# Designing a minibinder for a mycobacterial hydrogenase chaperone

The target is a HypC/HybG/HupF family hydrogenase formation chaperone from Mycobacterium sp.

Target sequence: MCLGIPGQVVRMLDGYNDQVALVDVVGEHRKVNVGMLPEETFAPGDWVIIHMGFVVEKTDKAGAEEAMAGLKLMGSGGGEPEGIN

Starting binder: SEEDKRILREIIRILKRLRGKSKREVKRVVREMIDFLKKNANSEYLKLGMLILKRLEKQLKKVPESEVKKTLDHYIFMLEQFLSGEFAFNQ

A model of the two together, with the target as the first chain:
């Protein structure tokens, strides 16, 4: 569907109707909504793919590495034109 | 954009009115909103909104009638978080 940013779950956060996790995203801890996958569980160490602050997919380390590699290719070979205003 | 946010607000209002409707009616209206977005969503913002609605539709096919309201509330909360912008990344 869309290319996302990989992250690794740190823990679930209280007070968000079980919809929000703290996720390590490229070295920063960010709040991320996990509610699109209500049948999934999210434990510390789990790998996820994130788009616009929402988990769109649960994955594994290999899938996260593929996502990171894809983002690097977009940045070097398929980058968005900066001339669009 | 503000137009995109306005569309998302209308989707949320429609979902709220569906609380208390039959599973059949809820599924029909959710599909209609998805079809609208397929034709009109050119931004990544509305495409994510459409993905959220597609996940709602998928869940509605699995749950019994008794869980429809709870399921709607789950996705309404998510869309309200999306509208608020609290979870947007400033990478």
């Amino acid at each position: 569907m869309c290319l996302g940013i990989p992250g690794q779950v740190v823990r679930m956060l209280d007070g968000y109707n079980d919809q929000v996790a703290l996720v390590d995203v490229v070295g920063e801890h960010r709040k991320v909504n996990v509610g699109m996958l209500p049948e999934e569980t999210f434990a510390p160490g789990d790998w996820v793919i994130i788009h616009m602050g929402f988990v769109v997919e649960k994955t594994d380390k290999a899938g996260a590495e593929e996502a990171m590699a894809g983002l690097k290719l977009m940045g070097s070979g398929g980058g968005e034109p900066e001339g669009i205003n | 954009s503000e137009e995109d946010k306005r569309i998302l607000r209308e989707i949320i209002r429609i979902l709220k009115r569906l609380r208390g409707k039959s599973k059949r009616e809820v599924k029909r209206v959710v599909r209609e909103m998805i079809d609208f977005l397929k034709k009109n969503a050119n931004s990544e913002y509305l495409k994510l909104g459409m993905l959220i609605l597609k996940r709602l539709e998928k869940q509605l096919k699995k749950v019994p009638e008794s869980e429809v309201k709870k399921t709607l509330d789950h996705y309404i909360f998510m869309l309200e978080q999306f509208l608020s912008g609290e979870f947007a990344f400033n990478q």

All structures and effects on binding described here are computed, not measured by experiment.

## Arg55 to Leu

The first candidate changes Arg55 to Leu in the binder's third helix, where the arginine rests against target Met36. According to the structural model, this decreases binding, so the starting design remains the running best. The candidate cannot be placed reliably on the target, which leaves the cause unclear.

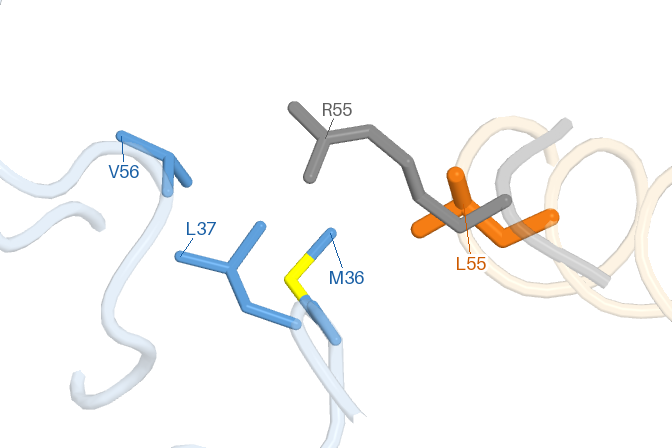
Arg55 to Leu near target Met36, Leu37 and Val56, with the old side chain gray, the new one orange and target residues blue. Dashes in these pictures mark polar contacts in a single prediction; a bond that most other predictions lack is treated as absent in the text.

## Phe77 to Tyr and Gln81 to Met

In helix 4, Phe77 lies against target Tyr16, Asn17 and Gln19, and Gln81 hydrogen-bonds to target Asn33. Changing them to Tyr and Met gives a predicted interface likely better than that of the running best, and both substitutions are kept. Tyr77 retains the same neighbors, while Met81 trades the hydrogen bond for packing against target Val20 and Asn33. Added nonpolar contact may help, but neither substitution can be credited alone.

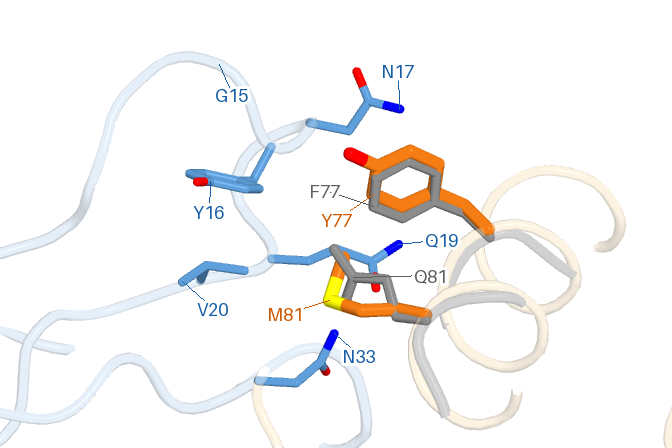
Phe77 to Tyr and Gln81 to Met beside target Tyr16, Asn17, Gln19, Val20 and Asn33.

## Tyr45 to Phe

Tyr45, in helix 3, leans on target Met52. The computed effect of Tyr45 to Phe is about neutral, and the tyrosine stays. Phe45 makes the same contact, suggesting that the hydroxyl contributes little.

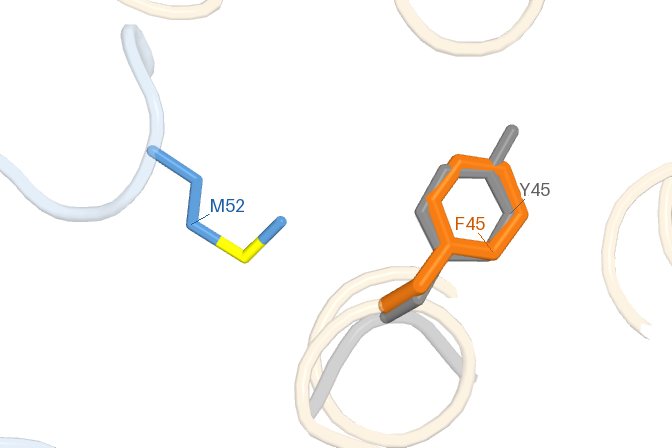
Tyr45 to Phe beside target Met52.

## Leu51 to Arg and Tyr77 to Asn

Leu51, in helix 3, touches target Met36 and Val56, while Tyr77 covers target Tyr16, Asn17 and Gln19. Carrying Arg51 and Asn77, the binder is predicted to be severely impaired, and the pair is dropped. No dependable bound arrangement emerges. A charge against nonpolar side chains and the loss of a broad ring are both plausible causes.

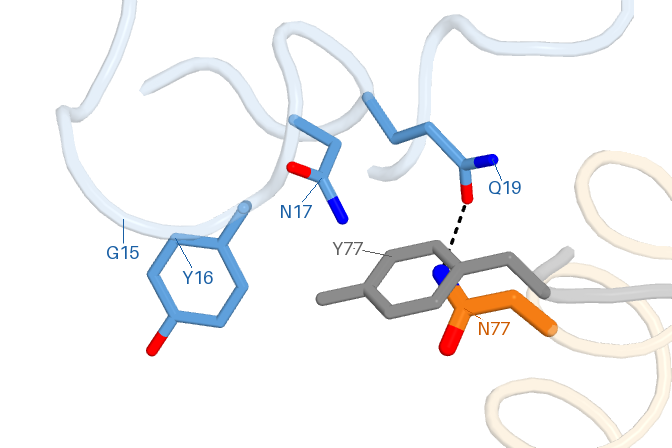
Tyr77 to Asn beside target Gly15, Tyr16, Asn17 and Gln19.

## Glu44 to Gln and Tyr75 to Met

Glu44, in helix 3, only grazes target Cys2, His51 and Met52, and Tyr75, in helix 4, brushes target Gly35, Met36 and Pro38. The variant with Gln44 and Met75 is expected to bind more weakly than the running best and is set aside. Gln44 remains marginal, and Met75 makes no lasting contact, although binder Met78 now reaches target Asn33. Losing the ring at 75 may matter, but the two changes are not separated.

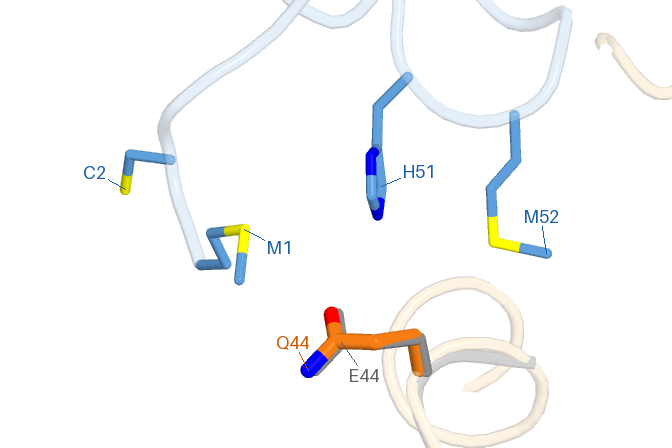
Glu44 to Gln near target Met1, Cys2, His51 and Met52.

## Ile52 to Met

Binder Ile52, in helix 3, sits against target Met36 and Phe54. With Ile52 to Met, predicted affinity probably rises, and this candidate becomes the running best. The methionine has the same partners, and binder Arg55 gains a hydrogen bond to the backbone of target Met36. A flexible, unbranched side chain may settle more easily on this nonpolar patch.

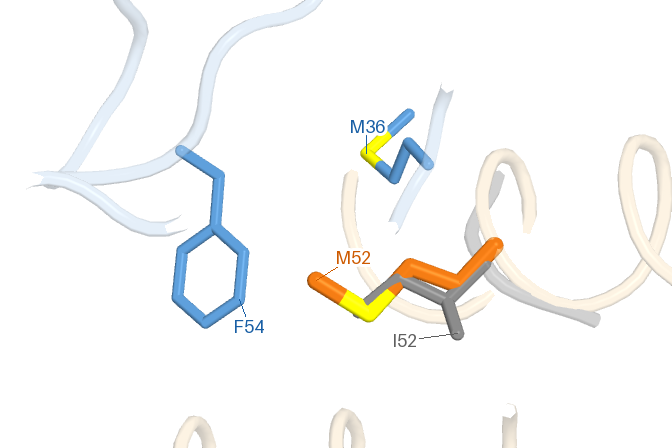
Ile52 to Met against target Met36 and Phe54.

## Met81 to Ile

Binder Met81 now rests on target Val20. According to the model, Met81 to Ile sharply decreases binding, so methionine stays. Ile81 contacts target Phe54 instead of Val20. Isoleucine is shorter and branches near the backbone, so this site probably depends on shape and reach as well as hydrophobicity.

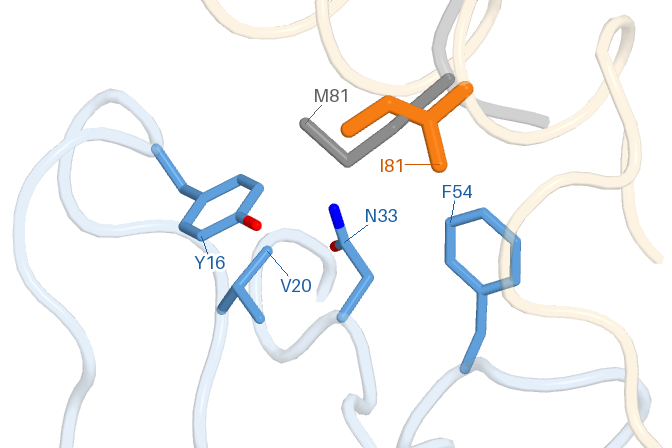
Met81 to Ile among target Tyr16, Val20, Asn33 and Phe54.

## Glu44 to Asn and Phe89 to Leu

In the running best, Glu44 hydrogen-bonds to target His51, and Phe89, in the binder's C-terminal loop, touches target Val25, Arg30, Ile50 and Gly53. With Asn44 and Leu89, the predicted interface is likely about as good, and neither is adopted. Asn44 merely skims target Met52, Leu89 has no stable partner, and Arg55 loses its hydrogen bond. The lost contacts may be dispensable, or offset as binder Phe87 picks up target Val32.

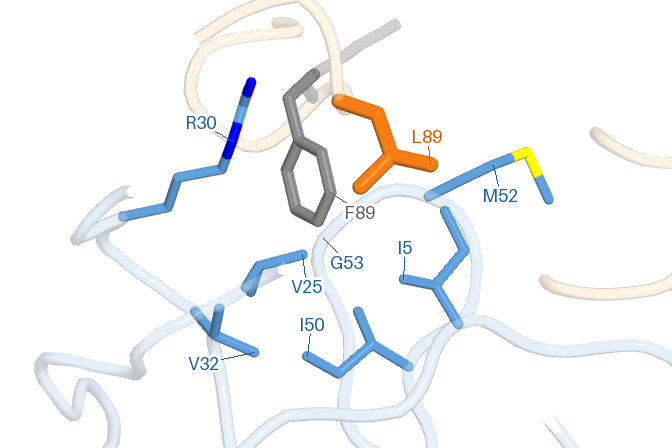
Phe89 to Leu near target Val25, Arg30, Ile50 and Gly53.

## Met78 to Ile

Met78, in helix 4, lies across target Gly35, Met36 and Phe54. The computed effect of Met78 to Ile is a reduction in binding, and it is not kept. Ile78 touches the same residues, but binder His74 loses packing and a backbone hydrogen bond with target Gln19, and Arg55 loses its bond to target Met36. Branching may shift how the helix sits, at a cost that new contacts from binder Glu44, Gln59 and Phe87 do not repay.

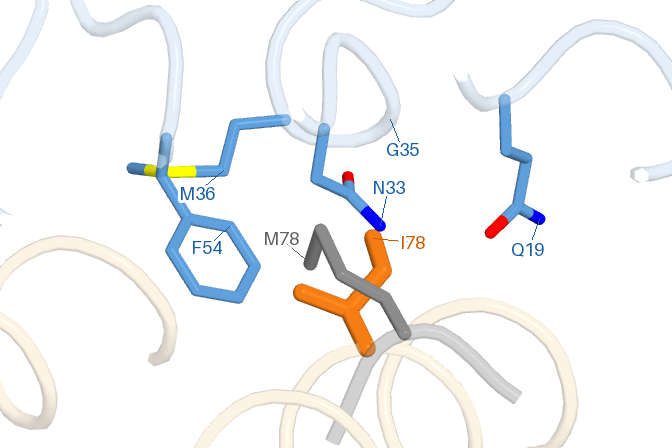
Met78 to Ile beside target Gln19, Gly35, Met36 and Phe54.

## Leu15 to Val and Gln59 to Met

Leu15, in helix 1, has no regular contact with the target, and Gln59, in helix 3, just reaches target Pro38 and Glu39. Carrying Val15 and Met59, the binder is predicted to bind better, and both go forward. Met59 packs against those two target residues while Val15 stays off the interface, making Met59 the likelier, though unproven, contributor. The gain comes despite Arg55 losing its hydrogen bond and Phe89 losing target Val25.

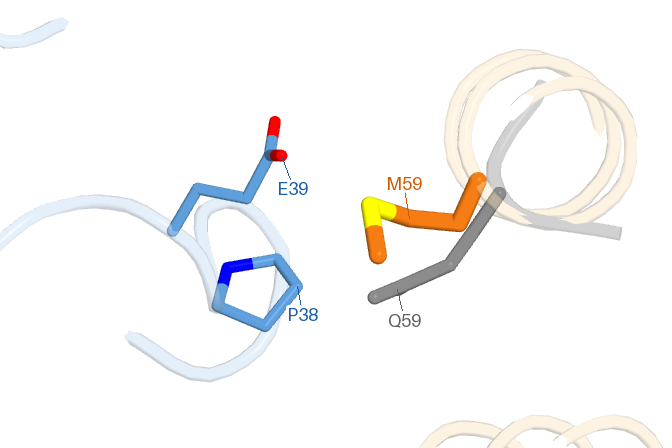
Gln59 to Met beside target Pro38 and Glu39.

## Tyr77 to Val and Met81 to Phe

Tyr77 covers target Tyr16, Asn17 and Gln19, and Met81 touches target Tyr16 and Val20. The variant with Val77 and Phe81 is expected to bind far more weakly than the running best and is discarded. Val77 retains only Gln19, whereas Phe81 extends its contacts to target Lys31, Asn33 and Phe54. Binder Glu86 gains polar bonds to the target, but Leu51, Met59 and Phe87 each lose a partner. A bulky ring at 81 may displace the binder, or the lost ring at 77 may dominate. New contacts alone do not make a better fit.

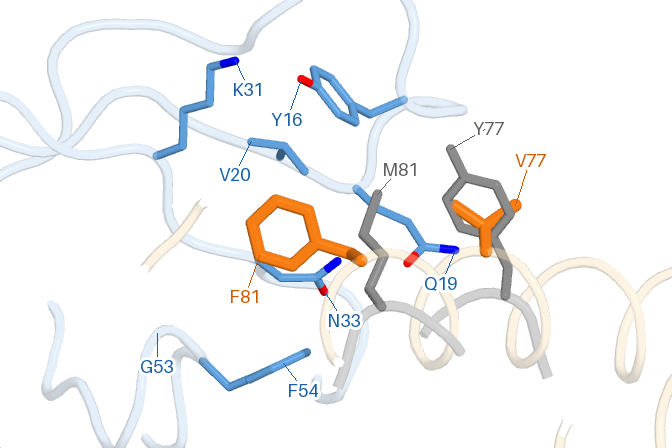
Met81 to Phe and Tyr77 to Val near target Tyr16, Gln19, Val20, Lys31, Asn33 and Phe54.

## Leu51 to Lys and Phe82 to Leu

Leu51 contacts target Met1, Met36 and Val56, and Phe82, in helix 4, contacts target Met52 and Phe54. With Lys51 and Leu82, predicted affinity probably sinks, and the running best stands. Lys51 keeps only Met36, and Leu82 only Phe54. Both thin the nonpolar packing, and, as with arginine earlier, a charge at 51 may suit these neighbors poorly.

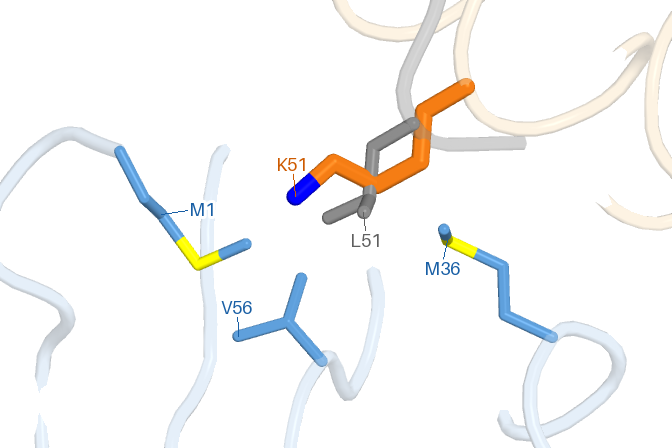
Leu51 to Lys near target Met1, Met36 and Val56.

## Leu48 to Val

Leu48, in helix 3, nestles among target Met36, His51, Met52 and Phe54. According to the model, Leu48 to Val decreases binding, so leucine is retained. Val48 keeps His51 and Met52 but loses Met36 and Phe54, apparently being too short to fill the space.

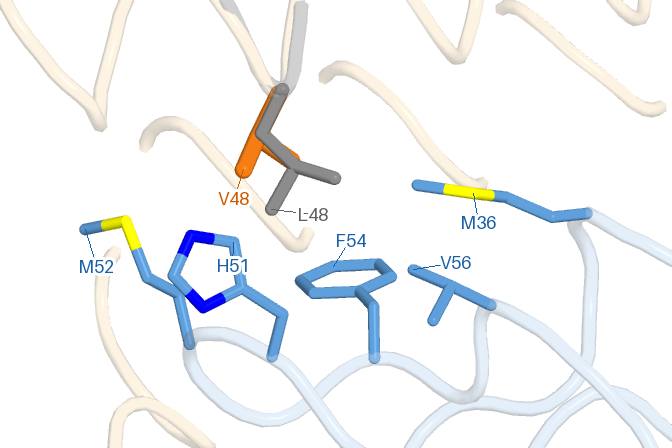
Leu48 to Val among target Met36, His51, Met52 and Phe54.

## Tyr75 to Trp

Binder Tyr75 now leans on target Pro38. For Tyr75 to Trp, the predicted interface is likely better, and the candidate becomes the running best. Trp75 has the same partner. Proline packs well against aromatic faces, and the larger ring probably covers it more fully.

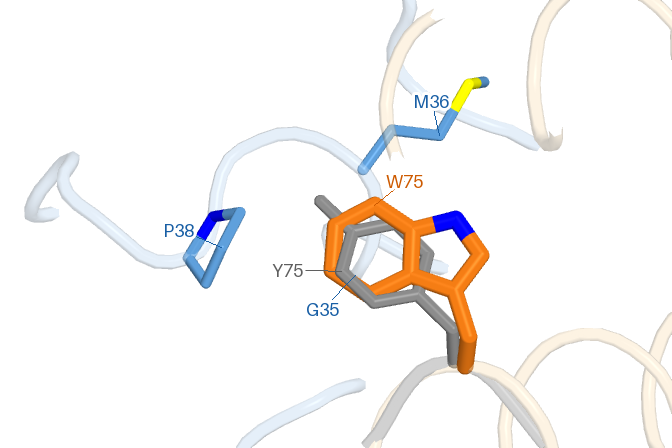
Tyr75 to Trp near target Gly35, Met36 and Pro38.

## Leu48 to Val and Glu86 to Lys

Leu48 here touches target His51, Met52 and Phe54, while Glu86, in the C-terminal loop, grazes target Tyr16. The computed effect of Val48 with Lys86 is a reduction in binding, and neither is kept. Val48 holds only Met52, and Lys86 finds no steady partner. The earlier result for valine alone suggests that it could account for this loss.

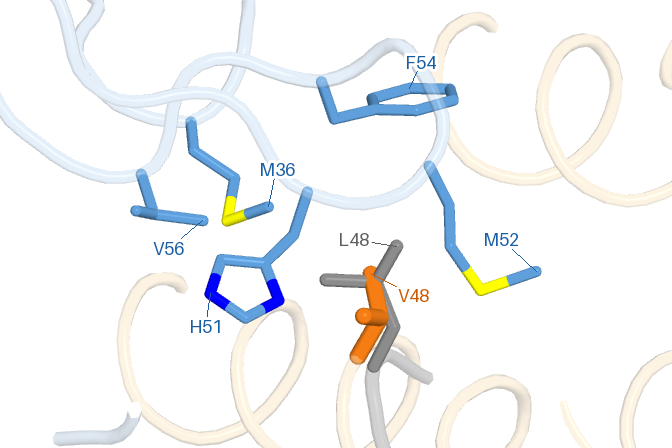
Leu48 to Val near target His51, Met52 and Phe54.

## Glu86 to Met and Phe89 to Asn

Glu86 brushes target Tyr16, and Phe89 spreads over target Ile5, Val25, Arg30, Ile50 and Gly53. Carrying Met86 and Asn89, the binder is about unchanged in predicted binding, so the running best stays. Met86 still only brushes Tyr16, and Asn89 barely reaches Arg30. Phe89 has again been removed without a clear penalty, suggesting that it contributes less than its contacts imply.

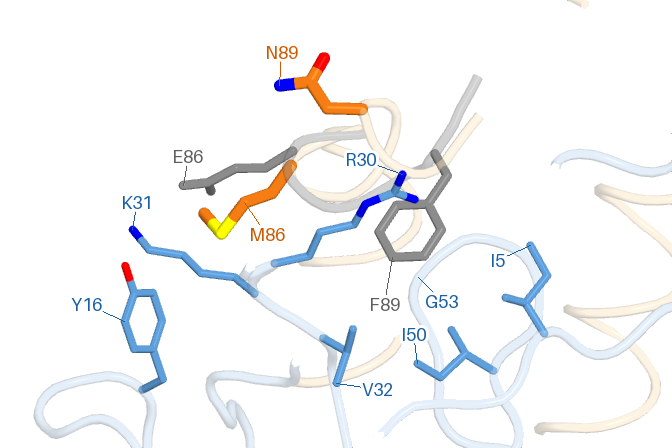
Phe89 to Asn and Glu86 to Met near target Ile5, Tyr16, Arg30, Ile50 and Gly53.

## Tyr45 to Leu and Phe82 to Trp

Tyr45 rests on target Met52, and Phe82 on target Phe54. The variant with Leu45 and Trp82 is expected to bind much more weakly and is dropped. Leu45 hardly touches Met52, Trp82 still meets Phe54, and binder Leu48 loses target His51. The missing ring at 45, crowding at 82, or both could be responsible.

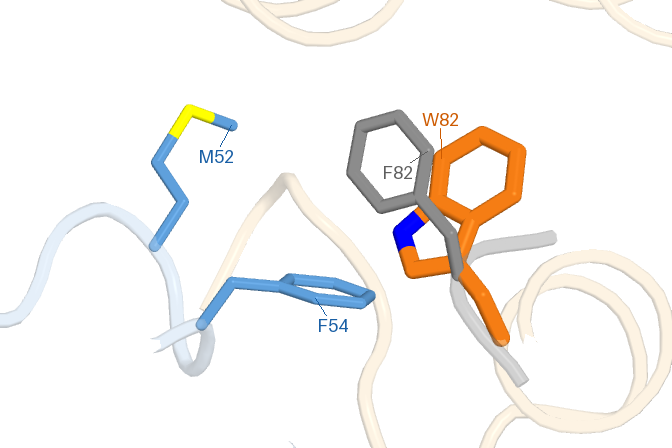
Phe82 to Trp beside target Met52 and Phe54.

## Tyr45 to Asp and Phe87 to Asn

Tyr45 contacts target Met52, and Phe87, in the C-terminal loop, lies against target Tyr16, Val20 and Lys31. With Asp45 and Asn87, predicted affinity probably sinks far below the running best, and both are rejected. Asp45 only skims Met52, and Asn87 leaves the ring's partners for faint contact with target Asn33, Gly53 and Phe54. Binder Leu48 and Met81 also lose contacts. Small polar side chains probably leave these surfaces uncovered, though each one's share is unknown.

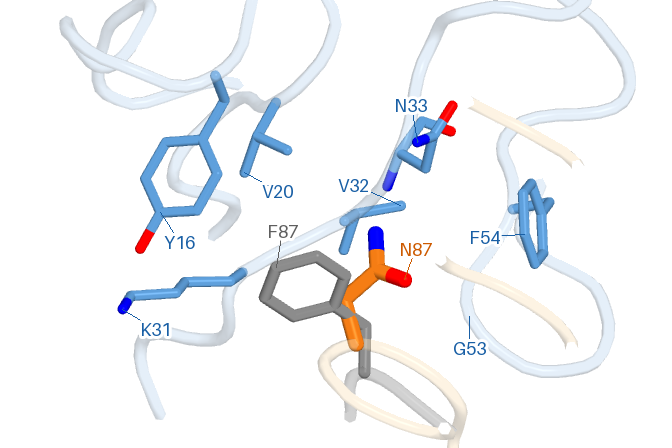
Phe87 to Asn near target Tyr16, Val20, Lys31, Asn33, Gly53 and Phe54.

## The final design

The best design overall carries Leu15 to Val, Ile52 to Met, Gln59 to Met, Tyr75 to Trp, Phe77 to Tyr and Gln81 to Met. It is predicted to bind far better than the starting design, with a confidently modelled interface.

Final binder: SEEDKRILREIIRIVKRLRGKSKREVKRVVREMIDFLKKNANSEYLKLGMLMLKRLEKMLKKVPESEVKKTLDHWIYMLEMFLSGEFAFNQ

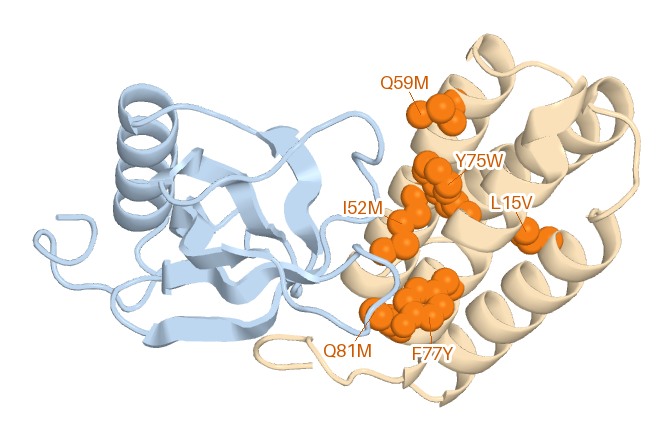
The final complex, with the target pale blue, the binder pale orange and side chains that differ from the start as orange spheres.

## What this target wants from a binder

The predictions favor close nonpolar packing over target Met36, Met52, Phe54 and Val56, supplied by binder Leu48, Leu51, Met52, Met78 and Phe82. Methionine is preferred to isoleucine at binder positions 52, 78 and 81, the last facing target Tyr16 and Val20.

Around this center, the predictions favor aromatic rings: Tyr or Phe at 45 against target Met52, Trp75 against target Pro38, and, on evidence from paired substitutions, Tyr77 and Phe87 around target Tyr16. Binder Met59 adds packing on target Pro38 and Glu39. The final model's polar links run from binder Arg55 to the backbone of target Val56, from binder Lys62 to target Glu39, and from binder His74 to target Gln19 and Gly35. Of these three binder residues, only Arg55 is tested.

The predictions argue against leucine at 55, valine at 48 and isoleucine at 78 or 81. Less certainly, since the changes come in pairs, they disfavor a positive charge at 51, resizing Phe82, and removing the rings at 45, 75, 77 or 87. Positions 86 and 89 appear more tolerant.